Designing a minibinder against a muconolactone isomerase domain-containing protein

The target is a muconolactone isomerase domain-containing protein from Bacteroidota.

Target sequence: MHKYQVIFQFELDEELLSKVPQHRNFIGELIQKGIIDSYAISAESTQGWIVMNANSKKEVLQTLEKSPIYHKWVVEVEQLVIYDSQLYRFPKLVMN

Starting binder: MSERIKELLREIEKEADPESWLLVQKLAKRRLGPGNEEALEMLEKGLEVFLKNMREERRKAAQ

The structures and binding effects described here, however plausible, are computed rather than measured.

Q: Leu27, in the binder's second helix, nestles against target Leu12, Asp13, Glu14 and Leu17. What does Leu27Lys do?

A: It is expected to hurt greatly, and the starting design stays. The binder can no longer be placed reliably. Despite the acids nearby, burying a charge between two target leucines is probably too costly.

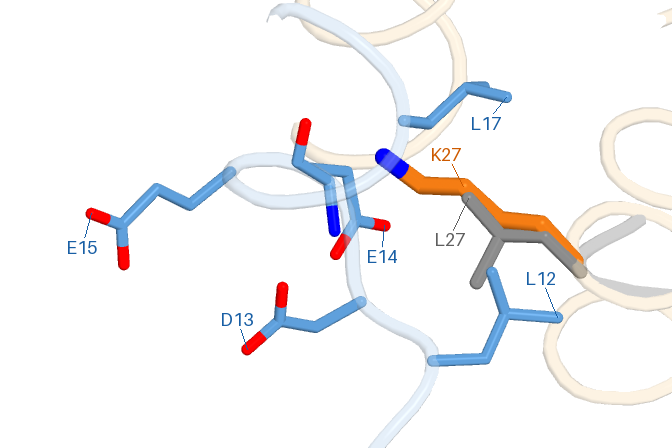
Leu27Lys is overlaid on the earlier pose, with the old side chain gray, the new one orange, and target Leu12, Asp13, Glu14, Glu15 and Leu17 blue. The close-ups each come from a single predicted structure, whose polar contacts are dashed; the text follows the consensus of the predictions, so the two can differ.

Q: Binder Leu23, a turn before Leu27, rests on target Phe10 and Leu12. How does Leu23Ile/Leu27Lys fare?

A: This is a far poorer predicted binder, with no dependable docking position. Lys27 alone does similar damage, so the trial says little about Ile23.

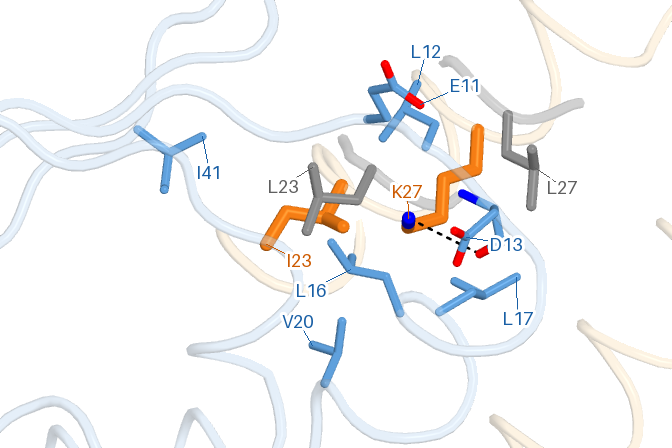
Leu23Ile/Leu27Lys is shown with target Glu11, Leu12, Asp13, Leu16, Leu17, Val20 and Ile41.

Q: In the same helix, binder Val24 leans on target Leu17. What about Val24Thr?

A: The change is expected to help and gives the best design so far. Thr24 only grazes Leu17, while binder Asp17 gains packing against target Arg24. A similarly shaped but more polar residue may let the helix settle differently.

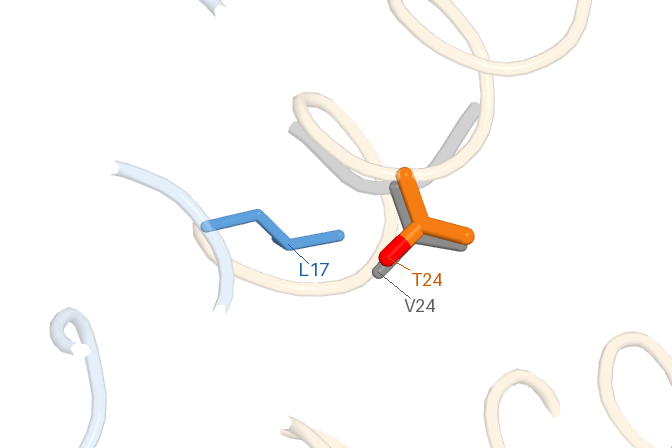
Val24Thr is shown beside target Leu17.

Q: Binder Asp17, in a loop, lies against target Arg24 and forms a salt bridge with it. Glu57, in the binder's third helix, meets target Pro21 and Gln22. What follows from Asp17Pro/Glu57Gln?

A: The pair is expected to hurt badly, and the binding arrangement becomes uncertain. Proline removes the charge and stiffens the loop, a plausible cause, though neither change is tested alone.

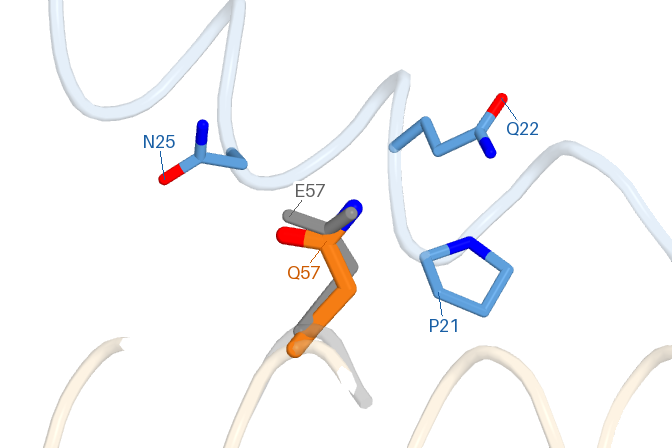
Glu57Gln is overlaid on the earlier pose near target Pro21, Gln22 and Asn25.

Q: Binder Glu19, in the second helix, contacts target Ile41, forms a salt bridge with Arg24 and hydrogen-bonds to Tyr39. What does Glu19Arg/Leu27Met do?

A: It makes a much poorer predicted binder, without a trustworthy placement. Arg19 would face the target's positive Arg24, so repulsion is likely, but Met27 may contribute.

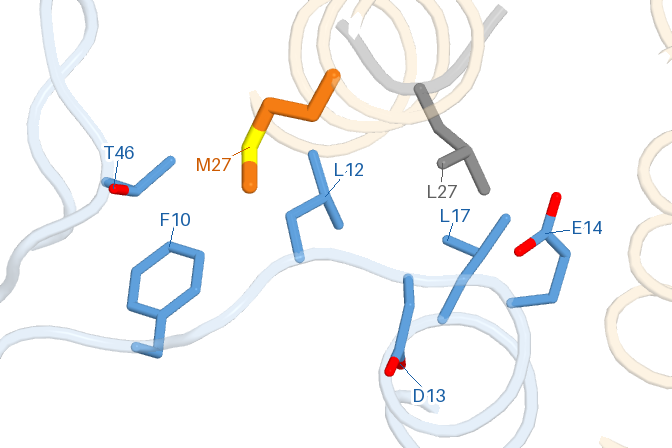
Leu27Met is overlaid on the earlier pose among target Phe10, Leu12, Asp13, Glu14, Leu17 and Thr46.

Q: Leu27Asn/Glu57Leu replaces the leucine between target Leu12 and Leu17 and the glutamate beside target Pro21 and Gln22. How does it compare?

A: It is expected to hurt severely, and no clear complex emerges. Asparagine probably covers the target leucines poorly, although the effect of Leu57 cannot be separated.

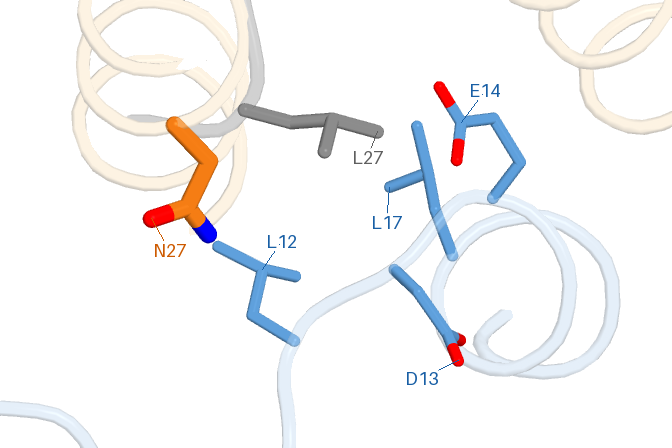
Leu27Asn is overlaid on the earlier pose with target Leu12, Asp13, Glu14 and Leu17.

Q: Binder Arg30, a turn beyond Leu27, hydrogen-bonds to the backbone of target Leu12. What happens with Leu27Met/Arg30Val?

A: The result is a far poorer predicted binder. Met27 keeps the leucine's partners, but Val30 makes no lasting contact, and binder Lys26 loses its packing on Leu12. Valine's side chain cannot supply the hydrogen bond, which may explain part of the loss.

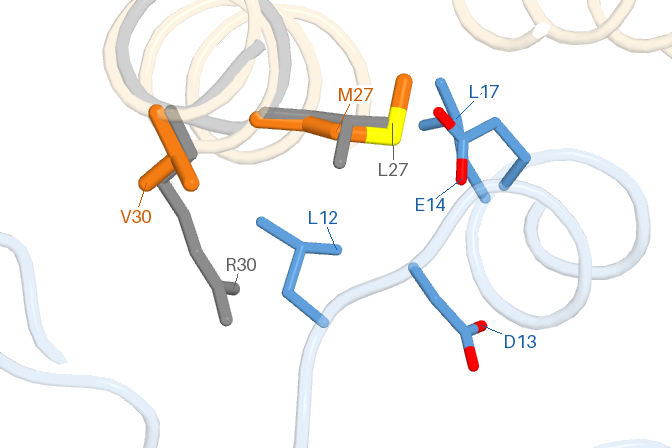
Leu27Met/Arg30Val is shown with target Leu12, Asp13, Glu14 and Leu17.

Q: Ser20, in the binder's second helix, brushes target Leu17, Val20 and Arg24, while Leu43, in its third, skims target Glu14. What about Ser20Trp/Leu43His?

A: Together they are expected to hurt greatly, leaving the binder's position unresolved. Tryptophan may be too bulky for the serine's space, or histidine may disturb the binder's fold.

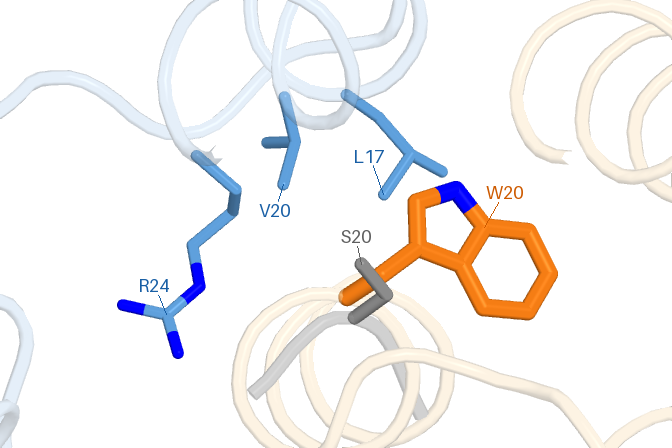
Ser20Trp is shown with target Leu17, Val20 and Arg24.

Q: Leu32, in the binder's second helix, has no persistent target contact, while Val49, in its third, sits against target Ser18. How does Leu32Ala/Val49Ala fare?

A: It is a better predicted binder, and both changes join Thr24 in the best design so far. Ala32 stays off the target and Ala49 only brushes Ser18. These contacts do not explain the gain.

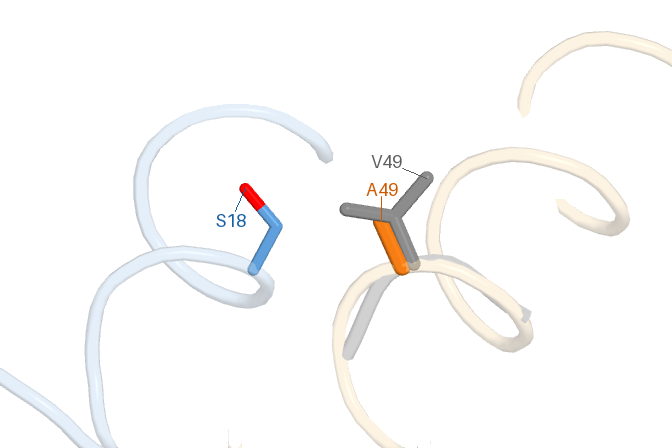
Val49Ala is shown beside target Ser18.

Q: Binder Leu47, in the third helix, just reaches target Leu17. What does Leu47Ile do?

A: It is expected to hurt badly, although Ile47 keeps the same faint contact. The cause may lie within the binder, since isoleucine branches nearer the backbone and could alter how the helices fit together.

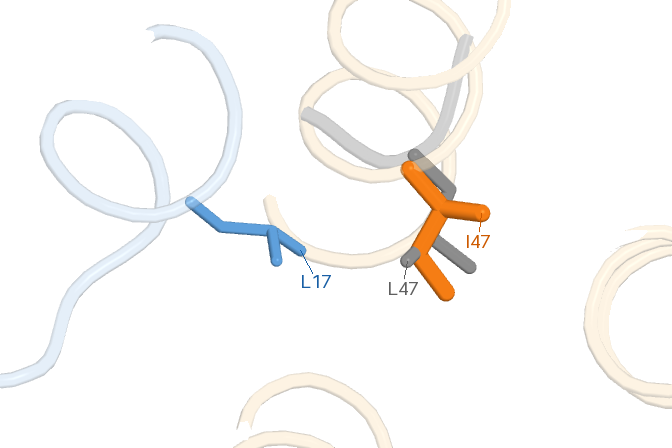
Leu47Ile is shown beside target Leu17.

Q: Binder Leu23 covers target Phe10 and Leu12, and binder Glu57 meets target Pro21 and Gln22. What comes of Leu23Met/Glu57Lys?

A: A much poorer predicted binder results. Met23 adds target Leu16 to its partners, and binder Lys26 gains a hydrogen bond to the backbone of target Ser45. However, Lys57 only skims target Pro21, Gln22 and Asn25, and binder Met54 loses its packing on Pro21. A looser third helix may outweigh the added contacts.

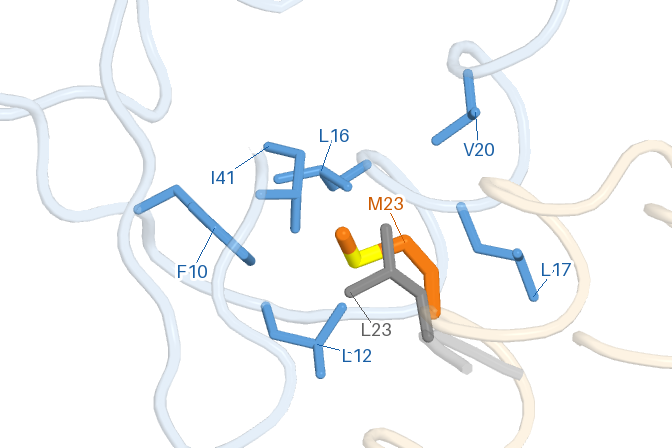
Leu23Met is shown among target Phe10, Leu12, Leu16, Leu17, Val20 and Ile41.

Q: Glu13, in the binder's first helix, has no regular target partner, and Met42, in its third, now only grazes target Glu14. What about Glu13Gln/Met42Arg?

A: Predicted binding is about the same, so neither is kept. Gln13 remains off the interface, and Arg42 touches Glu14 lightly without forming a salt bridge, which may be why little changes.

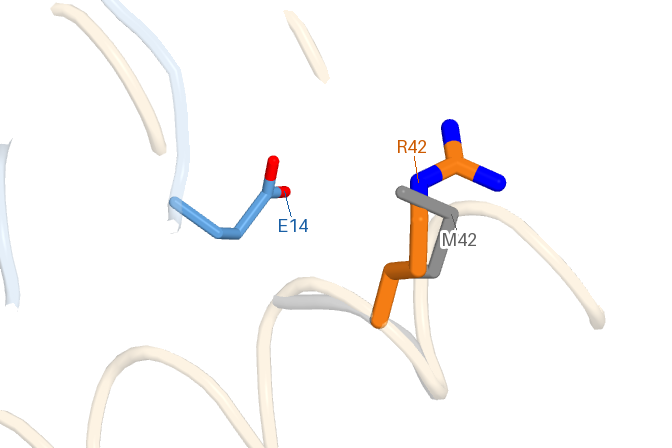
Met42Arg is shown beside target Glu14.

Q: Binder Arg31, in the second helix, forms a salt bridge with target Glu14. What does Arg31Asp do?

A: This change is expected to hurt greatly. Asp31 puts a negative charge near Glu14, probably turning attraction into repulsion. Binder Arg30 picks up a salt bridge to Glu14, apparently without making up the loss.

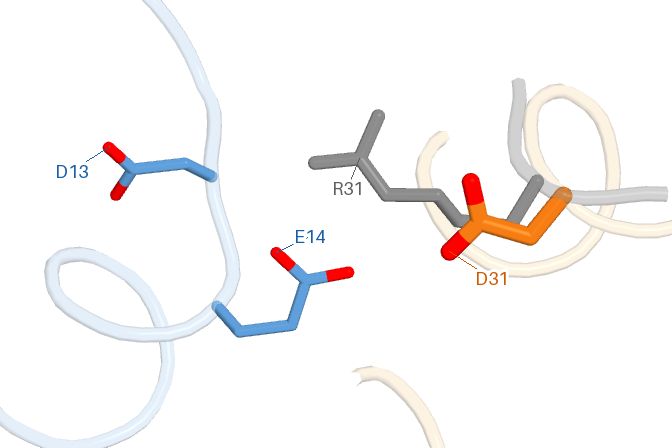
Arg31Asp is shown with target Asp13 and Glu14.

Q: Binder Leu22, in the second helix, now lightly touches target Ser42 and Ala43, as binder Met42 does target Glu14. How does Leu22Val/Met42Arg compare?

A: It is a better predicted binder and becomes the best design so far. Val22 grazes Ala43, Arg42 grazes Glu14, and binder Lys26 gains a hydrogen bond to the backbone of target Glu44. Since Arg42 makes little difference alongside Gln13, Val22 is the likelier contributor, perhaps by making room near the target loop, though it is never tested alone.

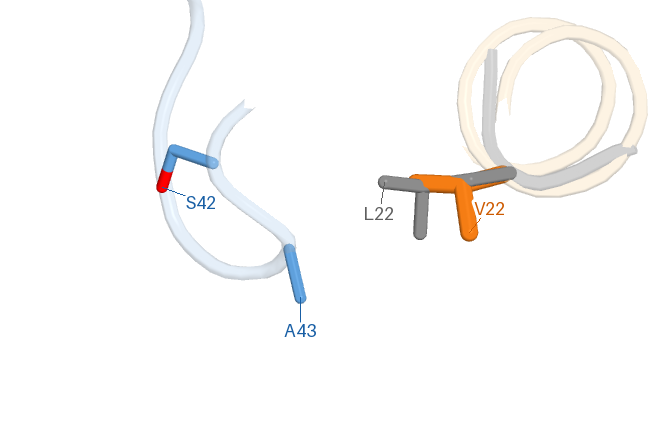
Leu22Val is shown with target Ser42 and Ala43.

Q: Binder Phe50, in the third helix, spans target Leu17 and Pro21. What happens with Phe50Ala?

A: It is expected to hurt and is not kept. Ala50 retains Leu17 but not Pro21. Binder Lys26 loses its bond to target Glu44, and binder Asn53 its packing on target Gln22. Binder Glu19 and Thr24 settle against target Val20 and Leu17 respectively, but this seems not to replace the ring's broad surface.

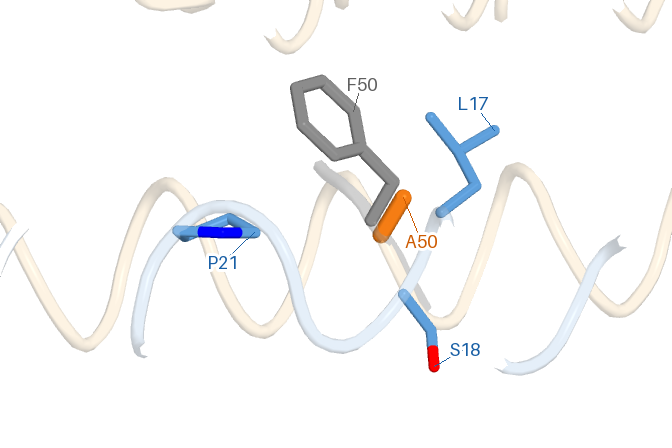
Phe50Ala is shown with target Leu17, Ser18 and Pro21.

Q: Binder Lys29, in the second helix, makes no sustained target contact. What does Lys29Glu do?

A: It is expected to make little difference, and Lys29 stays. Glu29 also finds no target partner, which probably explains why the charge reversal is tolerated.

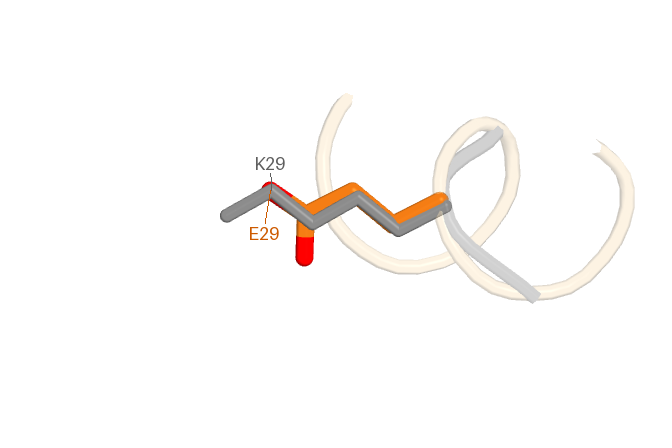
Lys29Glu is shown with no target residue close enough to draw.

Q: Binder Lys6, in the first helix, lies away from the target. What about Lys6Arg?

A: Predicted binding is essentially unchanged, and Lys6 stays. Arg6 keeps the charge and remains clear of the interface, so it presumably alters little.

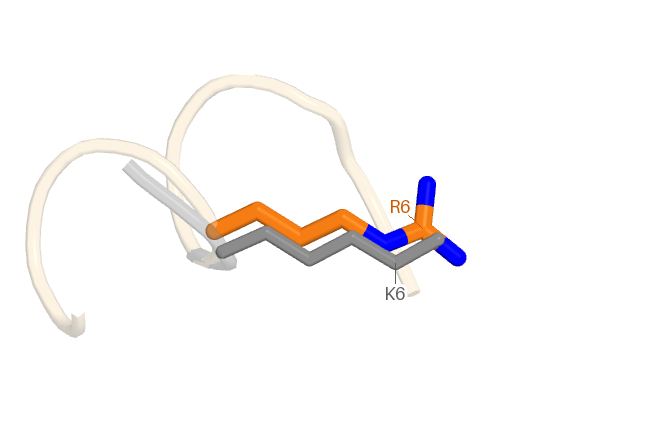
Lys6Arg is shown without target residues, as none lies nearby.

The best design overall carries Leu22Val/Val24Thr/Leu32Ala/Met42Arg/Val49Ala. It is a far better predicted binder than the start, with a confidently modelled interface.

Final binder: MSERIKELLREIEKEADPESWVLTQKLAKRRAGPGNEEALERLEKGLEAFLKNMREERRKAAQ

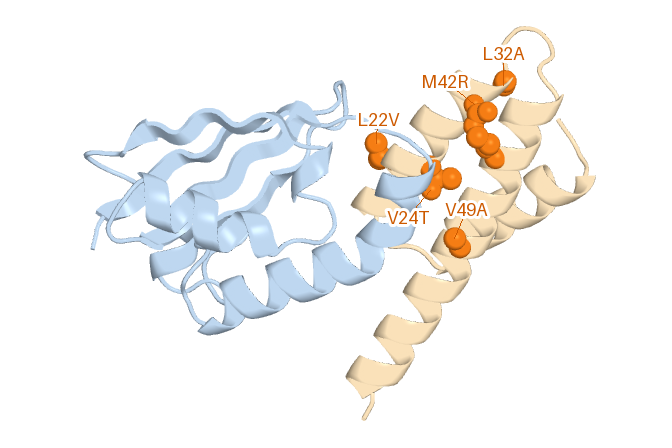
The final complex shows the target in pale blue and the binder in pale orange, with side chains that differ from the start as orange spheres.

The predictions favor a hydrophobic center, with binder Leu23 and Leu27 covering target Phe10, Leu12 and Leu17, and a large ring at binder position 50 spanning Leu17 and Pro21. Binder Asn53, Met54 and Glu57 extend this surface around target Pro21.

Around that center, they favor complementary charges: acids at binder positions 17 and 19 for target Arg24, and arginine at 31 for target Glu14. The binder's long Lys26 and Arg30 donate hydrogen bonds to the target's loop backbones. Several of these preferences rest on paired changes or contacts alone.

The predicted gains come from the margins, in designs with smaller or more polar side chains at binder positions 22, 24, 32, 42 and 49. The predictions argue against lysine at 27, an acid at 31, alanine at 50 and even the conservative isoleucine at 47. Less certainly, they also discourage asparagine at 27, bulk at 20, and giving up the charges at 17, 19 or 30.